Q: A phenylalanine on one of the target's helices lies against the last helix of a 93-residue minibinder. The target is the phage XkdN-like tail assembly chaperone, TAC, from Paenibacillus aquistagni.

Target sequence: MNRDPRLTLADLVAKKLQKQEKKRKTKDYFVPSLEGNVLIEQPEEAIVLKSMDMMGDGNLTSIVAAYDYLIYNSIAVFRDPELHKEYEIIDPIDIVSALLELNERFQIGEAITKMSGIEDLGNDVKN

Starting binder: NEDEELAKRTERKMRRVGEIAKEYAKISPFLAVVLANVIKKAAKLTDNLELVDALLDEAEEVLEEVYNAPEEDKEKVTAEAIMKVLEIQEKLN

The predicted pose of the binder on its target:
Amino acid sequence: MNRDPRLTLADLVAKKLQKQEKKRKTKDYFVPSLEGNVLIEQPEEAIVLKSMDMMGDGNLTSIVAAYDYLIYNSIAVFRDPELHKEYEIIDPIDIVSALLELNERFQIGEAITKMSGIEDLGNDVKN
Amino acid sequence: NEDEELAKRTERKMRRVGEIAKEYAKISPFLAVVLANVIKKAAKLTDNLELVDALLDEAEEVLEEVYNAPEEDKEKVTAEAIMKVLEIQEKLN
Repeated sequence: MNRDPRLTLADLVAKKLQKQEKKRKTKDYFVPSLEGNVLIEQPEEAIVLKSMDMMGDGNLTSIVAAYDYLIYNSIAVFRDPELHKEYEIIDPIDIVSALLELNERFQIGEAITKMSGIEDLGNDVKN
Repeated sequence: NEDEELAKRTERKMRRVGEIAKEYAKISPFLAVVLANVIKKAAKLTDNLELVDALLDEAEEVLEEVYNAPEEDKEKVTAEAIMKVLEIQEKLN
């Protein structure tokens, strides 16, 4: 047996089950304005890619929106409807700006990008 | 004859910032995107090269701060750098 066997359909299906069983990476992150930790969960690749599309024009509003999108999709407690109700949030993404100061949004967003390995994707999108 | 020396200096600075942006794309795609947009806007401001030259110096200083930051502070310093580079970008509008 001098060659690696060709992957079969069954092998690839088995890989799906292995990926589904893998835990996403998590990180406790201290938020000074909240005086406590939030649990950051590694976002799916599609979330990361969309955030990079959102920031593509490089304007402040677009960068902030991209960070808010990453944060919302990476911190499960921010998606809790009970929290949105208490903060009177209509658009769910607005919970991010309701809870976090702007500098914290940038800092948490950078922590999420490093956690996600996003730097390799960045090489592909820059000029 | 012309402002050729200022233009050449400004072009060298844009090229240097671009090379730094490529290096930082491995670390922070957000910083790389904002730097690329600064270079793009700077290249369009052909009638105020003194301003462009000064703002590119500011961008390099910000990037040096990120480079020199201790590993434990890299995330915070990078986030602050993005904010500063966005301010530079606004001055180029």

How do they meet?

A: That phenylalanine, target F106, touches A79, I82, M83 and L86 on binder helix 4. On binder helix 2, F30 rests against target M55, I63, A66, Y67 and L70. These structures and all the binding effects are plausible, but they are computed and not measured. Each step alters the reference, the best binder so far.

Q: Is the A21I+T78N variant predicted to bind worse than the reference?

A: Yes, it is worse, and the starting design stays. Binder A21 has no steady contact, while T78 rests on target E110. The variant has no reliable placement, and either substitution could be responsible.

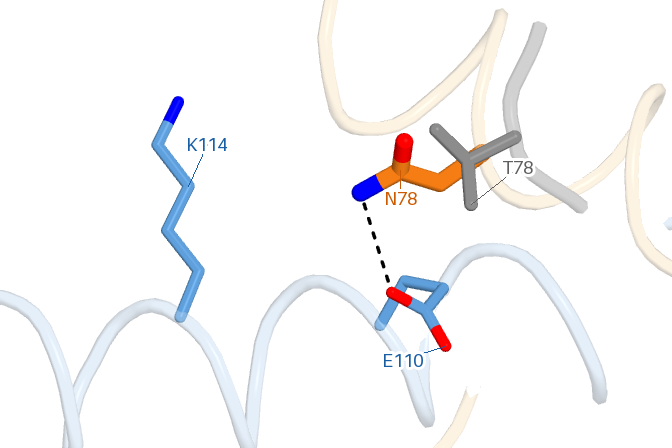
T78N near target E110 and K114, with the old side chain gray, the new one orange and target residues blue. Only one of the repeated predictions is pictured each time, with dashes for its possible hydrogen bonds; a bond that most other predictions lack is treated as absent in the text.

Q: Does K26H leave predicted binding intact?

A: Yes, and it improves it greatly, becoming the reference. The binder's loop lysine lies against target E119, which histidine only grazes. Elsewhere, binder N37 gains a hydrogen bond to target N59, and binder T78 leaves target E110. These shifts do not readily explain so large a gain.

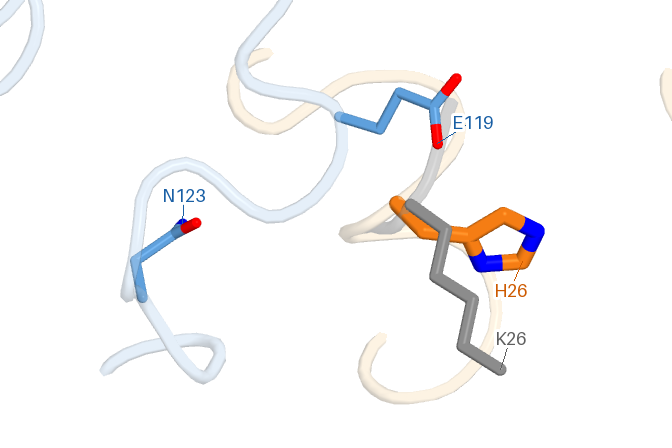
K26H beside target E119 and N123.

Q: Characterise the predicted outcome of S28N.

A: Severely impaired binding. Binder S28 hydrogen-bonds to target E110, and with asparagine no convincing complex forms. A short hydroxyl probably reaches the carboxylate in a way the larger amide cannot.

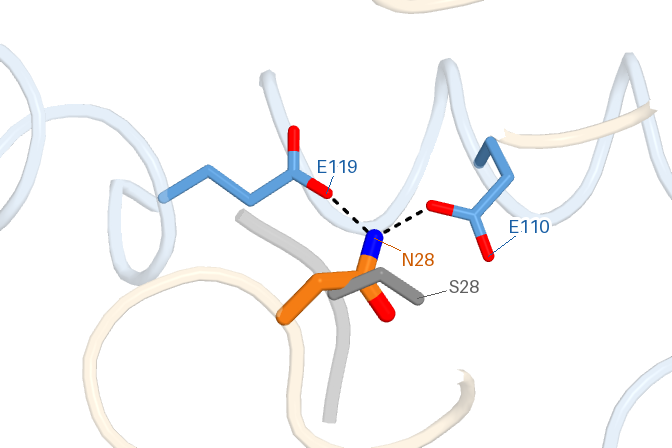
S28N with target E110 and E119.

Q: Is H26F expected to be worse at binding?

A: No, it is better, and it is carried forward. Where histidine skims target E119, phenylalanine packs against target I118 and G122, and its backbone hydrogen-bonds to that of E119. A nonpolar ring seems to suit this helix surface. Binder N37 trades its bond to target N59 for contact with D57, while binder L86 now touches N59.

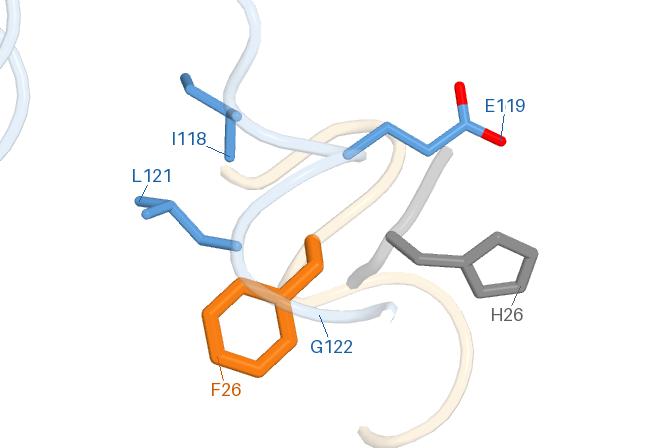
H26F among target I118, E119, L121 and G122.

Q: Does modelled binding survive E75R+M83Q?

A: No, it suffers badly, with no dependable pose. Binder E75 forms a salt bridge with target K27 and touches A111 and K114, so arginine would bring positive charge near lysines. Binder M83 lies on target N103 and F106, where glutamine would be more polar. Either change could do the damage.

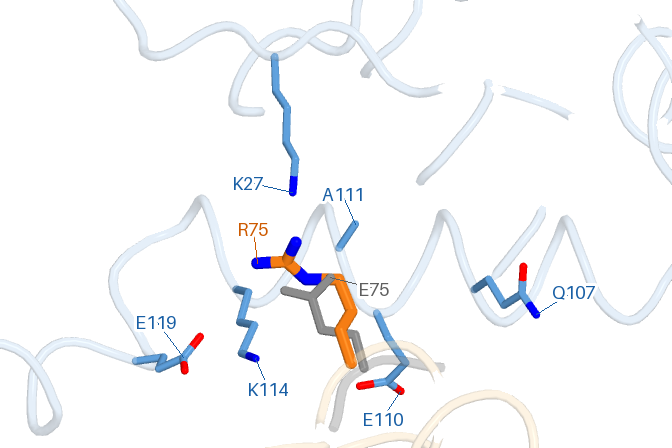
E75R near target K27, A111 and K114.

Q: How does F26M come out in the predictions?

A: Binding is about unchanged, so F26 stays. Methionine keeps the packing on target I118 and the backbone bond to E119, but loses G122. Nonpolar bulk may matter more here than an aromatic ring.

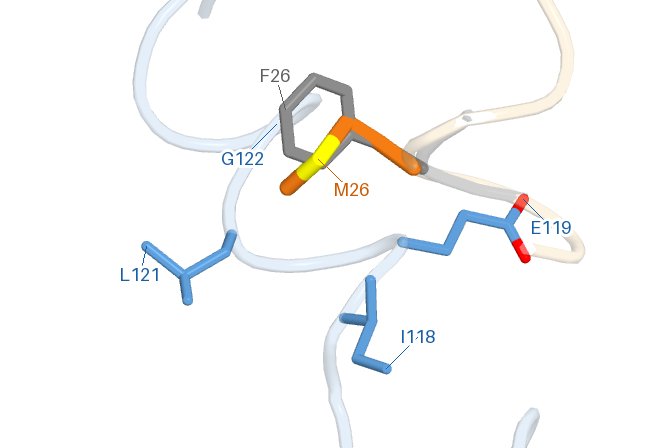
F26M alongside target I118, E119, L121 and G122.

Q: Is Q89H a weaker binder by prediction?

A: Yes, it is weaker. Binder Q89 hydrogen-bonds to the backbone of G58 in a target loop, whereas histidine makes no lasting contact. The flexible amide probably has a reach that the ring lacks.

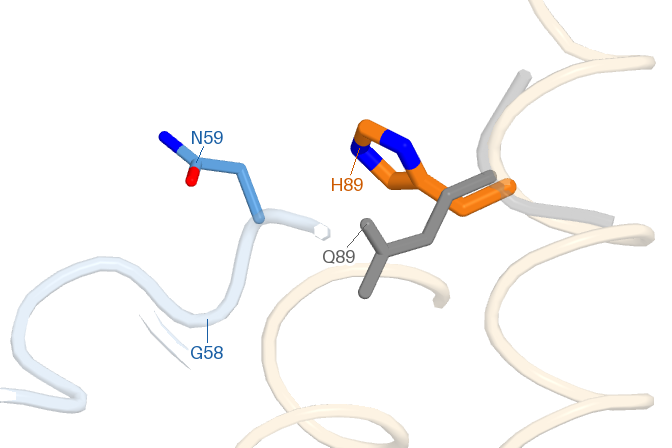
Q89H by target G58 and N59.

Q: Does F30Y+A79W preserve computed binding?

A: No, it impairs it heavily, leaving no trustworthy pose. Tyrosine adds a hydroxyl where binder F30 meets the largely nonpolar patch around target M55, I63 and Y67. Tryptophan adds great bulk where binder A79 fits against target F106, Q107 and E110. The two effects cannot be separated.

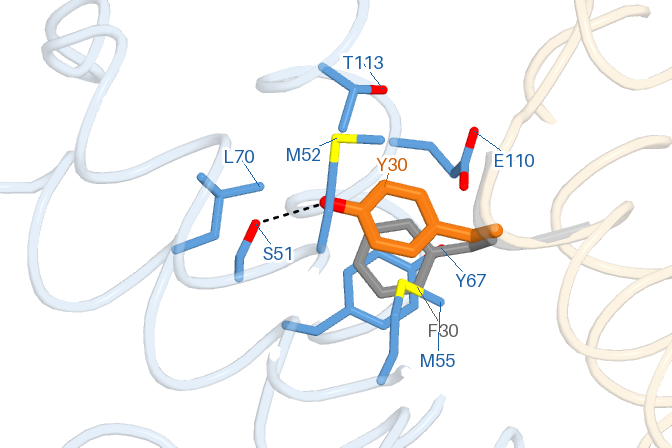
F30Y with target M52, M55, Y67 and L70.

Q: Describe the predicted result of F30A+I82P.

A: Much poorer binding, in a shifted pose. Alanine retains only target Y67 from the patch that F30 covers. Proline keeps target F106 but loses the contact I82 makes with E110, and may distort helix 4. Binder F26 also loses its backbone bond to target E119 and picks up M52 and G117. Neither substitution can be singled out.

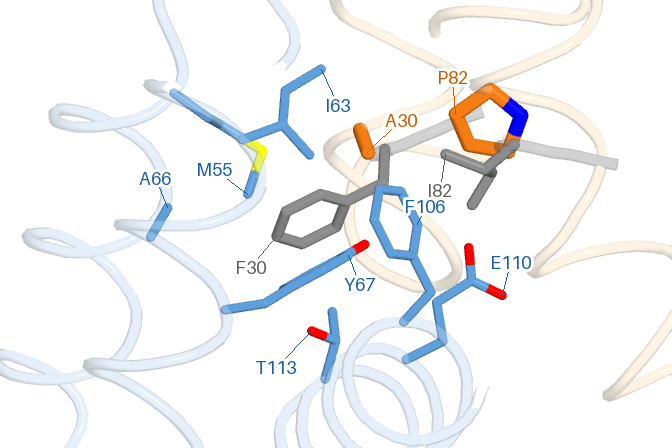
F30A+I82P facing target M55, I63, Y67, F106 and E110.

Q: Is I82N predicted to fall below the reference?

A: Yes, far below. Binder I82 packs against target F106 and E110, and the asparagine variant finds no reliable pose. A polar amide is probably a poor partner for the phenyl ring.

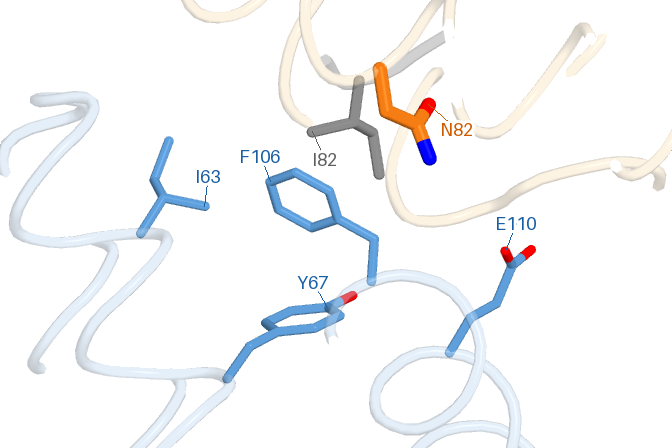
I82N near target I63, Y67, F106 and E110.

Q: Does M83V leave expected binding intact?

A: No, it impairs it. Methionine spans target N103 and F106, while valine reaches only F106. Length seems to count here, and valine is also less at home in a helix.

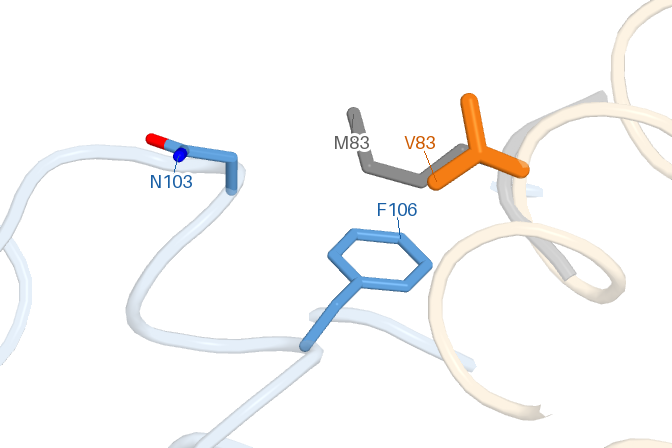
M83V against target N103 and F106.

Q: Characterise the computed outcome of A25R+A36K.

A: Improved binding, and this becomes the reference. Binder A25 brushes target I118, A36 has no steady contact, and neither new side chain holds on to the target. Binder V33 gains target G58, while binder P29 loses target I118 and binder L86 loses target N59. The contacts do not explain the gain. Added positive charge might complement acidic target residues, but that is conjecture, and neither substitution can claim the credit alone.

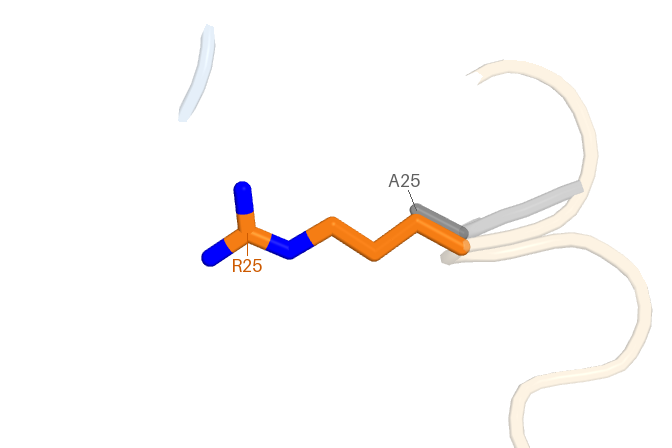
A25R, with no target residue close enough to be drawn.

Q: Is P29L worse in the predictions?

A: Yes, much worse. Binder P29, at the start of helix 2, nestles against target M52 and M55, and leucine yields no credible complex. The compact ring may both fit the space and set the local backbone shape.

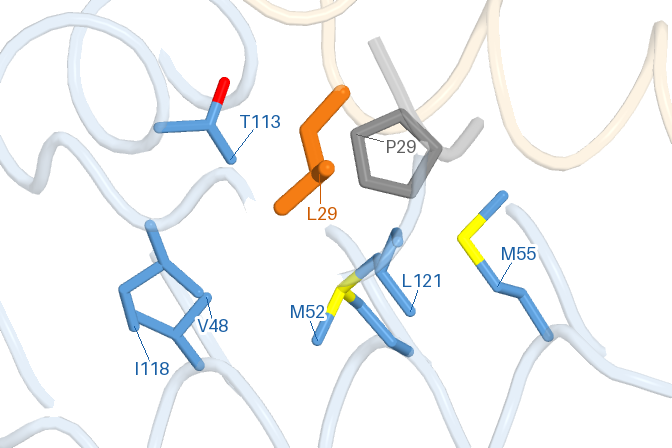
P29L among target M52, M55, T113 and I118.

Q: Does predicted binding hold up with F30Y+A79E?

A: No, it drops sharply, without a dependable pose. The hydroxyl again faces the patch around target M55, I63 and Y67, and glutamate puts a negative charge where binder A79 touches target F106, Q107 and E110. Tyrosine is common to both unfavorable pairs, but never appears alone, so its share remains uncertain.

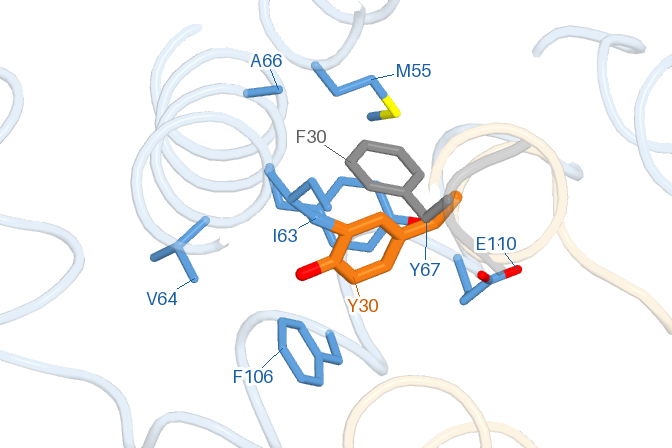
F30Y beside target M55, I63, A66 and Y67.

Q: What is the modelled outcome of I27V+P29L?

A: Greatly impaired binding, with no reliable placement. Binder I27 only grazes target T113, I118 and E119, while P29 sits on the target methionines. P29L is highly damaging alone, so this shows only that valine does not rescue it.

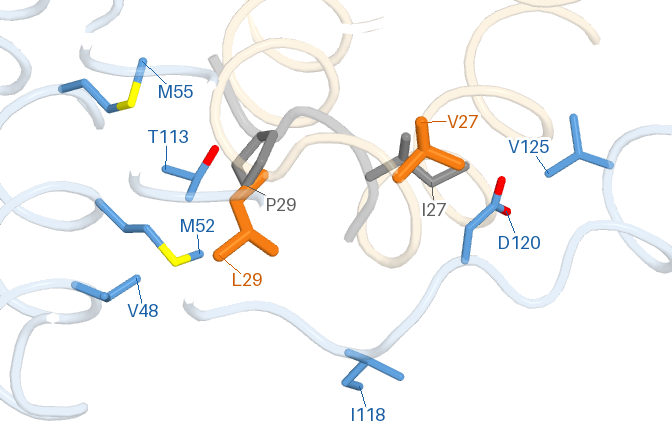
I27V+P29L near target M52, M55, T113 and I118.

Q: With R25 and K36 now present, is F26M predicted to bind worse?

A: No, it is equivalent, and F26 is retained. Phenylalanine here covers target I118, L121 and G122. Methionine gives up L121 but adds a backbone bond to target E119, again suggesting that either nonpolar side chain serves.

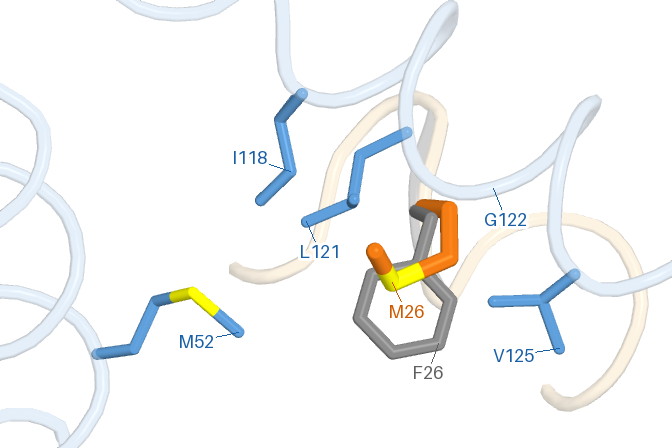
F26M with target I118, L121 and G122.

Q: Does K76S leave computed binding intact?

A: Yes, essentially untouched, and the reference stands. Binder K76 hardly meets target Q107, whereas serine hydrogen-bonds to it through both side chain and backbone. Such bonds may merely replace ones to water, for little net gain.

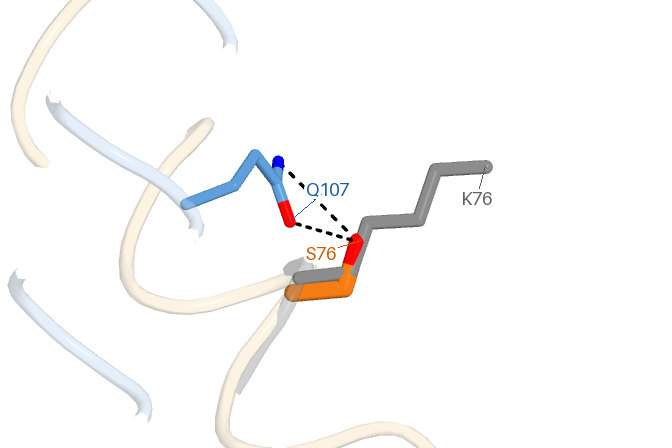
K76S next to target Q107.

Q: Which design is best overall?

A: The one carrying A25R+K26F+A36K. It is predicted to bind far better than the start, with a confidently modelled interface.

Final binder: NEDEELAKRTERKMRRVGEIAKEYRFISPFLAVVLKNVIKKAAKLTDNLELVDALLDEAEEVLEEVYNAPEEDKEKVTAEAIMKVLEIQEKLN

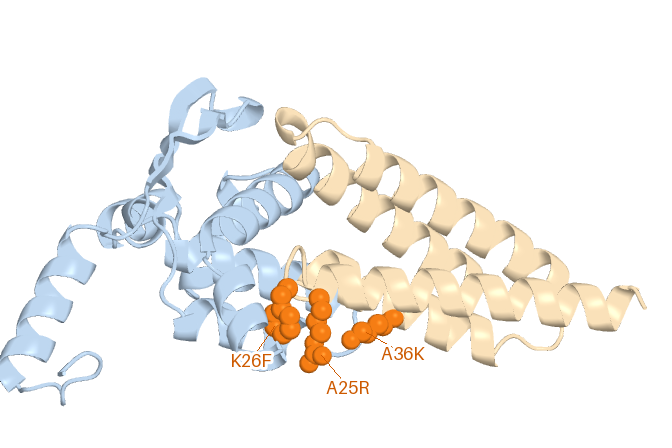
The final complex, with the target pale blue, the binder pale orange and side chains that differ from the start as orange spheres.

Q: What does this target want from a binder?

A: The predictions favor a nonpolar core: compact P29 on target M52 and M55, hydrophobic I82 on target F106, and long M83 reaching target N103. Binder position 26 does best with phenylalanine or methionine against target I118. Around the core, they favor serine at binder 28 for target E110 and glutamine at binder 89 for the backbone of target G58.

Binder F30 in the patch around target Y67, small A79, T78 and the E75 salt bridge to target K27 also look worth keeping, though their substitutions come only in pairs. R25 and K36 are favored together, for unclear reasons. The predictions argue against enlarging binder 28 or 29, making 82 polar, shortening 83 or placing histidine at 89.